Changing a nanobody against zeta toxin

Zeta toxin is the toxic partner in a bacterial toxin-antitoxin system. The site considered here spans a helix and neighboring strands and loops, mixing oily side chains with small polar ones. Every structure and binding effect described below is computed rather than measured.

The target sequence is: MDGEFIRLEAKRYARSNRKNYVKKFILDESISENPIAIFMGGSPGAGKTETSKGFIDHSLRSGVVISRIDPDEIRNTLPGYTGDNSSLFQHASSLAASNLILHCIKHKNNFLFDSTLSNYESIRNDILKCIDNGFSLVIIYVHQDPIMSYKFTKERRELDRRHITKEVFINSLFKSLESVKKLHVEFNSNISFFVIHKDILKDSAKPYFGFDKIDRYIRIEYSKDELRKVLD

The starting binder, a 117-residue nanobody, is: EVQLVESGGGLVQPGGSLRLSCVGSGRIPRTYIMGWYRQAPGQEPEFLARILFVSLIDYADSVKGRFTISRDLAKSTVYLQMDYLKPEDTAVYYCNAYNQATGEEAWGQGTQVTVSS

This is the structural model for those sequences.
């Protein structure tokens, strides 16, 4: 099967199944007169999925239903996906996620977007639409040591049907940090920023509020070249 | 301007429980960080717990596992459930609202909690 053909068919499927994805992933109970949008940030393997599910579960216990949008879960539904060919499905899963976000903005669903924030321009456009539609906005950035995060992405490949190369990981890590810093400069008055500093060696997850401390808690201690040398 | 009123304080025996409430005037924006602090006579105020939205929560180590903060957005109310109270928990308890964007704070008048045999 030609890779270009698979890529185009995945995009066509995502576009043609828009209503099915809404039915599958968006909860009617998340519709709110005062909607909230949560955008996750951080490297692949940092623990964003565990954090986002914990946040949603705790919110539900407080009577607030939040729909979770995860491009990785969407990717698993796309015909022809095997894990090893994940790069062929990036655009299709992003398109489906974007359509779900637009649906939530239009219908005022509380939603959480579980991604790395590595695509600054796309996230910025979504944030602007949320502001225009009266959404409260939160960014949750999950920090983990990059070496541990990359190790977790490799260990999860067999279990989660997701392949991430070293270069994709490094680029996502740095773009996620760059994006959240740019969003802070532009939207500090519109977005509440929350940082969770995970330390797997201490089995801890420490929360920090606001960006005036972001450089202390989400700083990457390595250059890209240093990471290329130390990541297995 | 946000105005905060605490209630629920009182006298309780060691090992007992109390639930503090903090009601805000009008609708407190969802993005305000709400918190609880306490101050014993002659001491600096001590941070206890804070909450953003309804589920982003931070506790001081001294109360973790014994105190629970929660927030009802519809009622503009923040709660502090205090369990297994000890004499050293005796203090005036204050509710705080913090605007992350401006750094501005609002404080309630405080409610007395006394833990004594």
């Amino acid at each position: 099967m030609d890779g270009e053909f698979i890529r185009l068919e995945a995009k066509r499927y995502a576009r043609s199944n828009r209503k099915n994805y809404v039915k599958k992933f968006i909860l009617d109970e998340s519709i709110s007169e005062n909607p909230i949008a949560i955008f996750m940030g951080g490297s692949p393997g940092a623990g964003k999925t565990e954090t986002s599910k914990g946040f949603i579960d705790h919110s539900l216990r407080s009577g607030v239903v939040i729909s979770r949008i995860d491009p990785d879960e969407i990717r698993n539904t796309l015909p022809g996906y095997t894990g090893d060919n994940s790069s062929l499905f990036q655009h299709a899963s992003s398109l489906a996620a974007s359509n779900l976000i637009l649906h939530c903005i239009k219908h005022k669903n509380n939603f959480l977007f579980d991604s790395t924030l590595s695509n600054y321009e796309s996230i910025r456009n979504d944030i602007l639409k949320c502001i225009d539609n009266g959404f409260s906005l939160v960014i949750i950035y999950v920090h983990q040591d990059p070496i541990m995060s990359y190790k977790f992405t490799k260990e999860r490949r067999e279990l989660d049907r997701r392949h991430i190369t070293k270069e994709v990981f490094i680029n996502s890590l740095f773009k996620s940090l760059e994006s959240v810093k740019k969003l802070h400069v532009e939207f500090n008055s519109n977005i509440s920023f929350f940082v969770i500093h995970k330390d797997i060696l201490k089995d801890s997850a420490k929360p920090y509020f606001g960006f005036d401390k972001i450089d202390r808690y989400i700083r990457i201690e390595y250059s890209k070249d240093e990471l290329r040398k130390v990541l297995d | 301007e946000v105005q905060l009123v605490e209630s629920g304080g009182g006298l309780v025996q060691p090992g007992g429980s109390l639930r503090l409430s903090c009601v805000g005037s009008g609708r407190i924006p969802r993005t305000y960080i709400m918190g609880w602090y306490r101050q014993a006579p002659g001491q600096e105020p001590e941070f206890l717990a804070r909450i953003l939205f309804v589920s982003l929560i931070d506790y001081a180590d001294s109360v973790k596992g014994r105190f629970t903060i929660s927030r009802d957005l519809a009622k503009s109310t923040v709660y502090l459930q205090m369990d297994y109270l000890k004499p050293e928990d005796t203090a005036v308890y204050y509710c705080n609202a913090y605007n992350q964007a401006t750094g501005e704070e609002a404080w309630g008048q405080g409610t007395q909690v006394t833990v004594s045999s």

Numbering runs sequentially along each chain, without an antibody scheme. Each design is compared with the reference, the best design so far, which at first is the starting binder.

The first design puts leucine in place of both Ile57 in the binder's CDR2 loop and Gln100 in CDR3. Predicted engagement of the target wanes sharply. Ile57 only grazes the target, while Gln100 rests on the target's Gly210. The variant has no reliable pose, so its contacts cannot explain the loss.

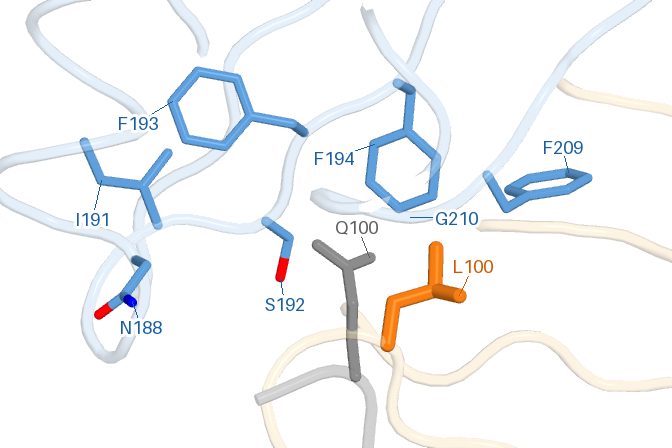
Leucine in place of Gln100 near target Ser192, Phe194 and Gly210, with the old side chain gray, the new one orange and target residues blue. Throughout, dashed lines are the polar contacts of just the one model drawn; a bond that most other predictions lack is treated as absent in the text.

With tyrosine in place of Ser55 and isoleucine in place of Leu56, both in CDR2, the modelled association is disfavored. In the reference, Ser55 lies against the target's Phe55 and His58 and hydrogen-bonds to its Ser59, while Leu56 meets the target's Phe55, Ile140 and Phe194. Added bulk or altered branching could disturb that fit, but the new pose is uncertain.

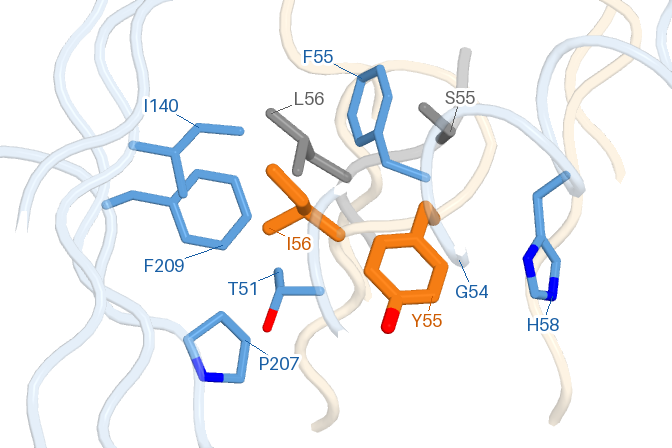
Tyrosine in place of Ser55 and isoleucine in place of Leu56, with target Phe55, His58 and Ile140.

Once glutamine alone is in place of Ser55, expected affinity is lower. The longer side chain still packs on the target's Phe55 and His58, but its hydrogen bond goes to His58 instead of Ser59. The pose shifts, and the binder's Arg30 leaves target Asn34 and Ser136 for Val64. That displacement may cost more than the new contacts return.

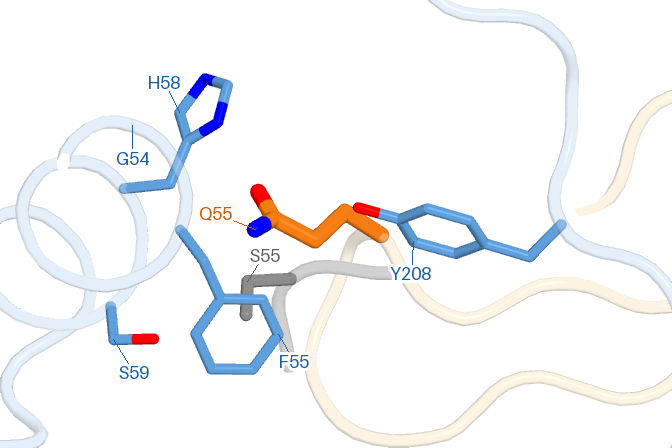
Glutamine in place of Ser55, with target Phe55, His58 and Ser59.

Next come glycine in place of Arg30 in CDR1 and alanine in place of Ile57. Of the two designs, the reference is the better predicted binder. Arg30 hydrogen-bonds to the backbone of target Asn34 and packs on Asn34 and Ser136, and glycine has no side chain to offer there. Without a dependable pose, though, neither change can be singled out.

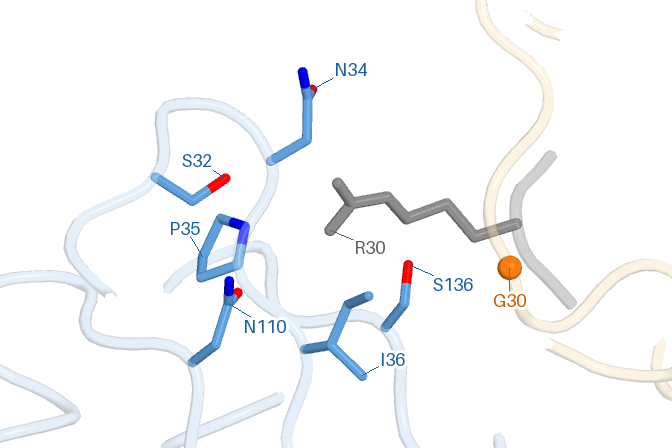
Glycine in place of Arg30, with target Asn34, Ile36 and Ser136.

With asparagine in place of Thr31 in CDR1 and leucine in place of Asp58 in CDR2, predicted binding is impaired. Thr31 hydrogen-bonds to target Ser192 through its backbone, and Asp58 lies on target Pro207 and Phe209. Leucine might seem suited to those nonpolar neighbors, but the pair yields no clear pose to interpret.

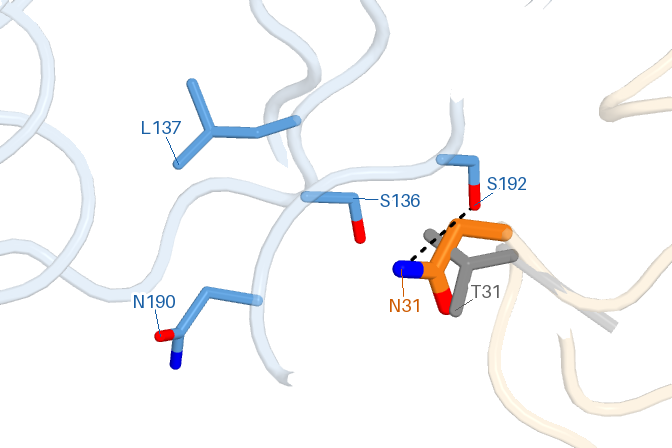
Asparagine in place of Thr31, with target Ser136, Asn190 and Ser192.

With valine in place of Arg50 in CDR2, computed engagement falls steeply. Arg50 packs on the target's Phe209, and arginine's long chain and flat, charged tip suit an aromatic ring. Valine probably cannot reach as far, though the variant's pose is unresolved.

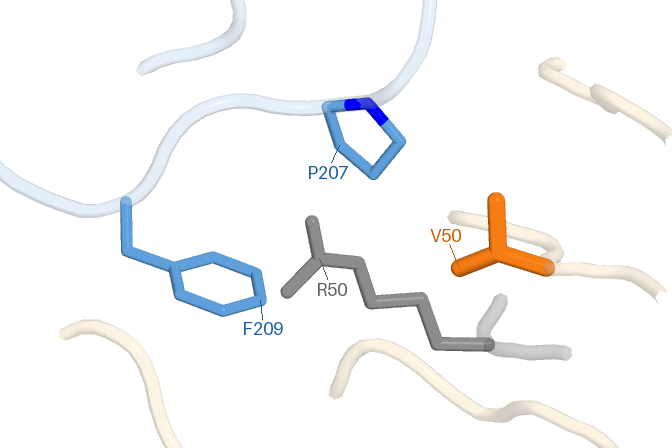
Valine in place of Arg50, with target Pro207 and Phe209.

For the binder carrying isoleucine in place of Arg27 in CDR1 and leucine in place of Ser55, the predicted association is strongly disfavored. Arg27 only brushes target Asn34, and leucine cannot make serine's side-chain hydrogen bond to target Ser59. No trustworthy pose shows which matters.

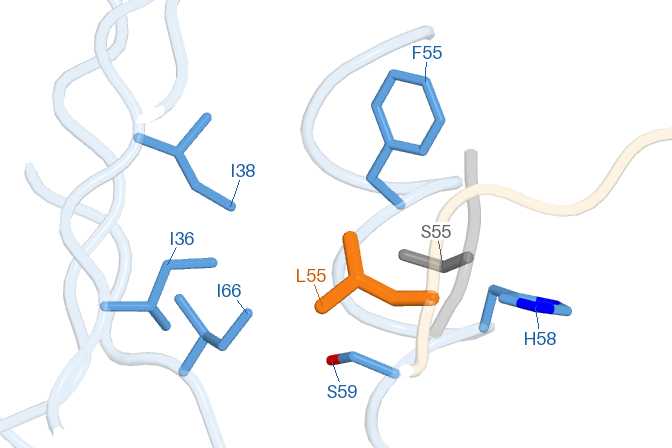
Leucine in place of Ser55, with target Phe55, His58 and Ser59.

Once lysine is in place of Arg30 and tyrosine in place of Arg50, expected affinity is much lower. Lysine keeps the charge near target Asn34, and tyrosine offers a ring to target Phe209, yet no settled pose emerges. The result fits a need for Arg50, although lysine may contribute.

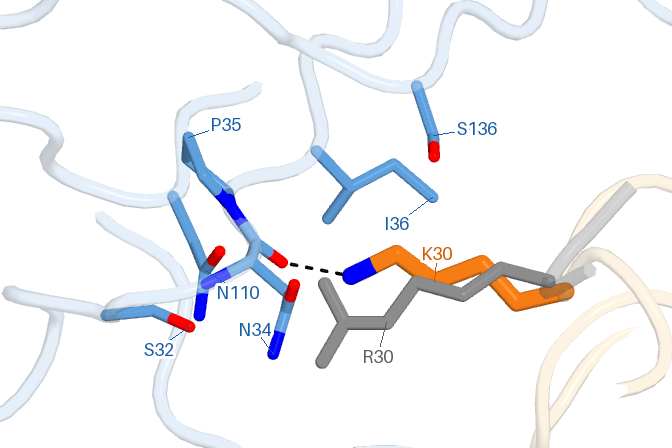
Lysine in place of Arg30, with target Asn34, Ile36 and Ser136.

Another design has histidine in place of Arg30 and isoleucine in place of Thr31. Of the two designs, the variant is the better predicted binder, and it becomes the reference. His30 gives up the hydrogen bond to target Asn34 and settles on target Ile36 and Val64. Ile31 trades the backbone bond to target Ser192 for packing on target Ile36, Ser136 and Val138. CDR1 seems to profit from covering this largely oily patch, though the credit belongs to the pair.

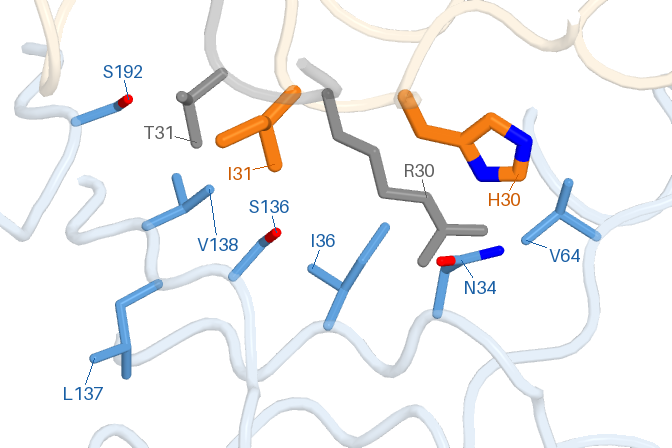
Histidine in place of Arg30 and isoleucine in place of Thr31, with target Ile36, Val64, Ser136 and Val138.

With valine in place of Phe53 in CDR2 and phenylalanine in place of Gln100, modelled binding is severely impaired. In the new reference, Phe53 sits among target Ile36, Ile38, Phe55 and Val138, while Gln100 packs on target Ser192 and Phe194 and hydrogen-bonds to the backbone of Phe193. The changes remove a large ring and a polar amide, and either could matter, as the variant's pose is unreliable.

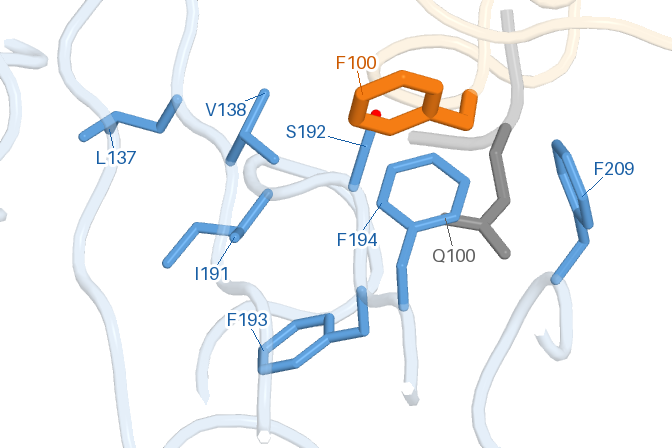
Phenylalanine in place of Gln100, overlaid on the reference pose, with target Ser192, Phe193 and Phe194.

With phenylalanine in place of Ile51 in CDR2 and alanine in place of Ser55, predicted engagement weakens. Neither residue at 51 touches the target steadily. Ala55 keeps serine's contact with target His58 and adds Ser59, while the binder's Ile31 loses target Ile36. These rearrangements do not clearly account for the decline.

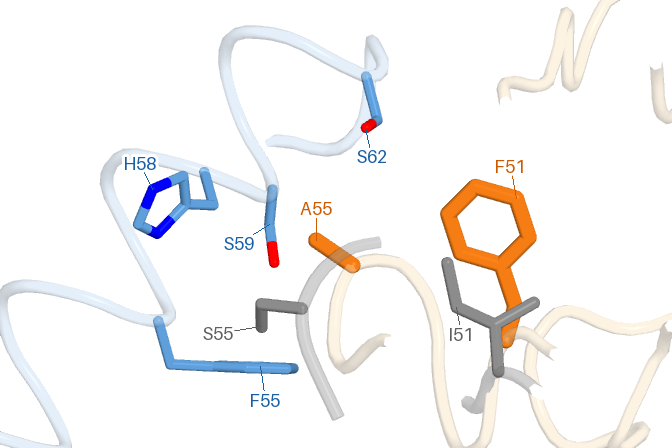
Alanine in place of Ser55 and phenylalanine in place of Ile51, with target Phe55, His58 and Ser59.

For the binder carrying tryptophan in place of Ser55, the computed association is about level with the reference, which stays. Where serine meets only target His58, the broad ring also reaches Thr51, Phe55 and Ile196. However, the binder's Leu56 exchanges target Phe55 for Phe209, and its framework Leu73 loses a backbone hydrogen bond to target Ser62. Gains and losses may cancel.

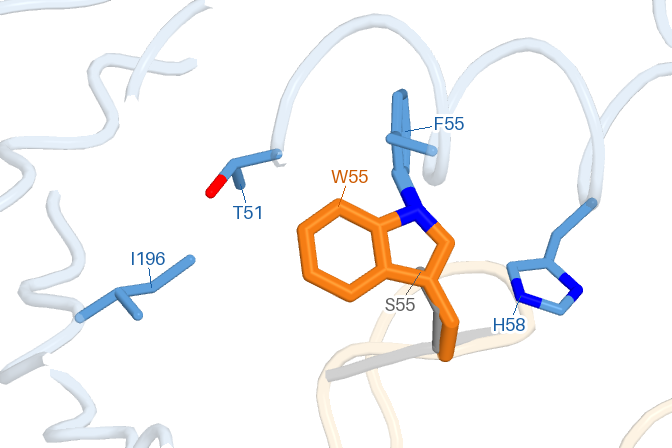
Tryptophan in place of Ser55, with target Thr51, Phe55, His58 and Ile196.

Once phenylalanine is in place of Leu52 in CDR2, together with tryptophan in place of Ser55, expected affinity is higher, and both changes carry forward. Phe52 keeps leucine's contacts with target Phe194 and Phe209 and extends to Phe55 and Val138, while Trp55 packs as it does alone. Since tryptophan by itself is neutral, Phe52 appears to make the difference in this setting, probably by filling an aromatic hollow more fully.

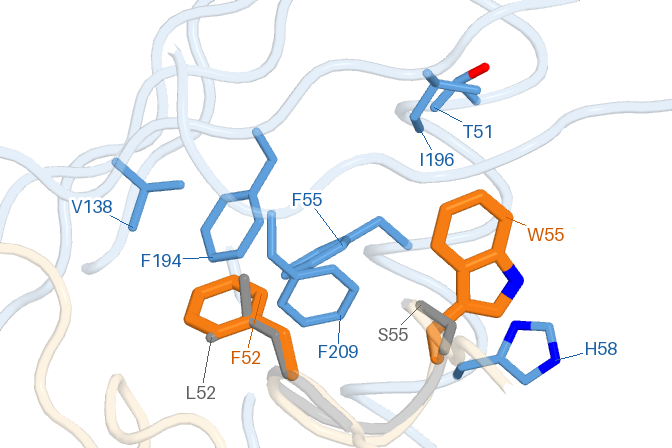
Phenylalanine in place of Leu52 and tryptophan in place of Ser55, with target Phe55, His58, Val138, Phe194 and Phe209.

Then comes arginine in place of Ile33 in CDR1. The variant is the better predicted binder of the two and takes over as the reference. Ile33 touches target Phe194 and Phe209, whereas arginine keeps only Phe209. Meanwhile the binder's Trp55 leaves target Thr51, gains Ile38, and hydrogen-bonds to Ser59 and the backbone of target Phe55. The benefit may come from arginine suiting the ring, or indirectly from this reseating of tryptophan.

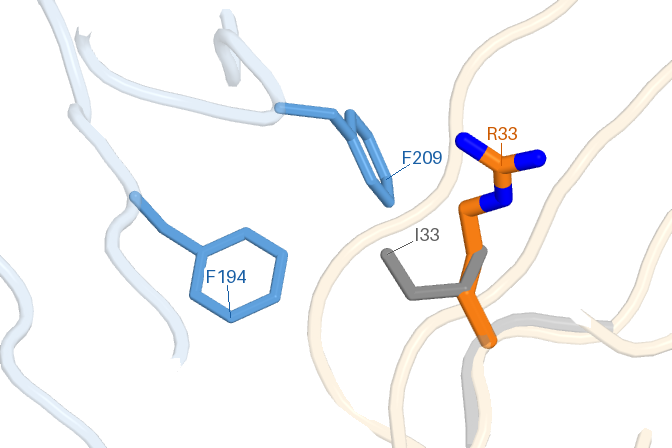
Arginine in place of Ile33, with target Phe194 and Phe209.

With methionine in place of His30 and asparagine in place of Gln100, predicted binding is heavily impaired. Met30 packs on target Ile36 and Val64, which histidine by now only skims. The shorter Asn100 keeps target Ser192 and Phe194 but misses Phe209, and the binder's Trp55 loses target Ile38 and its bond to the target backbone. Those losses plausibly outweigh methionine's packing.

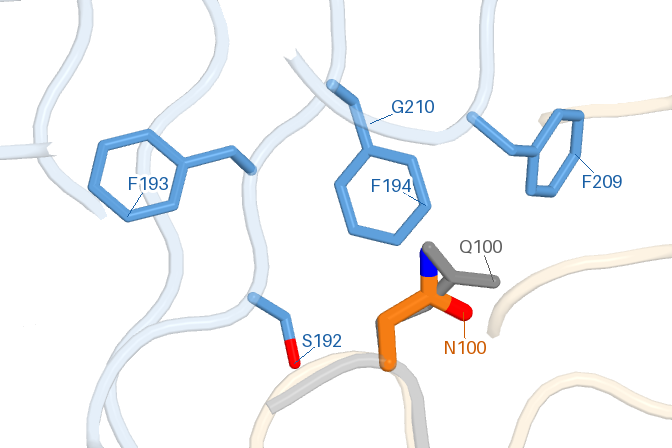
Asparagine in place of Gln100, with target Ser192, Phe194 and Phe209.

With asparagine in place of Ile31 and tryptophan in place of Phe53, modelled engagement drops sharply. Asn31 turns packing on target Ser136 into a hydrogen bond and touches target Asn34 and Ile36. Trp53 retains target Ile36, Val64 and Ile66 and adds Ile38 and Ser59. But the pose shifts, parting the binder's Phe52 from target Phe209 and Trp55 from target Ile38. The local gains seem to come at their neighbors' expense.

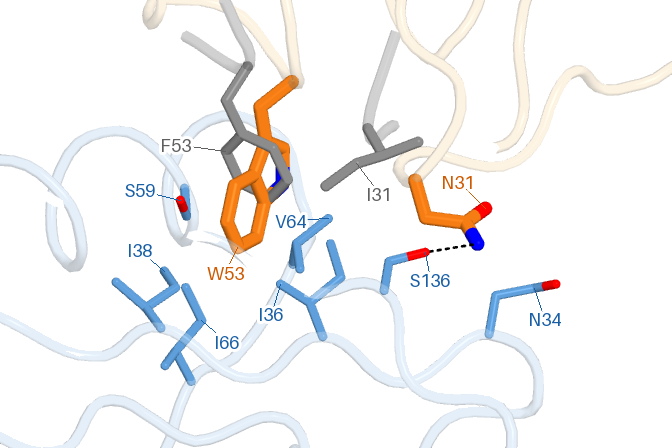
Asparagine in place of Ile31 and tryptophan in place of Phe53, with target Ile36, Ile38, Val64 and Ser136.

The best design overall carries His30, Ile31, Arg33, Phe52 and Trp55. It is predicted to bind far better than the start, with a confidently modelled interface.

Its sequence is: EVQLVESGGGLVQPGGSLRLSCVGSGRIPHIYRMGWYRQAPGQEPEFLARIFFVWLIDYADSVKGRFTISRDLAKSTVYLQMDYLKPEDTAVYYCNAYNQATGEEAWGQGTQVTVSS

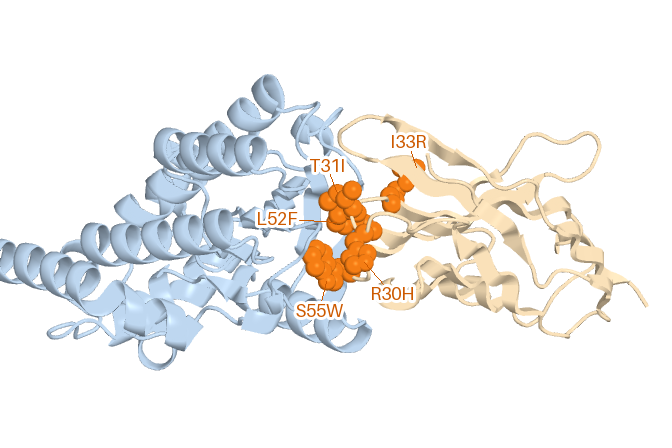
The final complex, with the target pale blue, the binder pale orange and side chains that differ from the start as orange spheres.

For this target, the predictions favor a nonpolar, ring-rich CDR2. The binder's Phe52 covers target Val138, Phe194 and Phe209, its Phe53 meets Ile36, Val64 and Ile66, and its Leu56 lies across the target's phenylalanines. Tryptophan at binder position 55 offers both packing and hydrogen bonding along the helix, though it brings no gain alone. Around target Phe209, the predictions favor long polar side chains: arginine at binder positions 33 and 50 and glutamine at 100. In CDR1 they favor histidine at 30 paired with isoleucine at 31.

They argue against valine at binder position 50 and glutamine at 55. Replacing Phe53 or Gln100, or putting asparagine at 31, also fares poorly, though always alongside another change. Above all, they disfavor extra contacts that come with unseating the rest of the interface.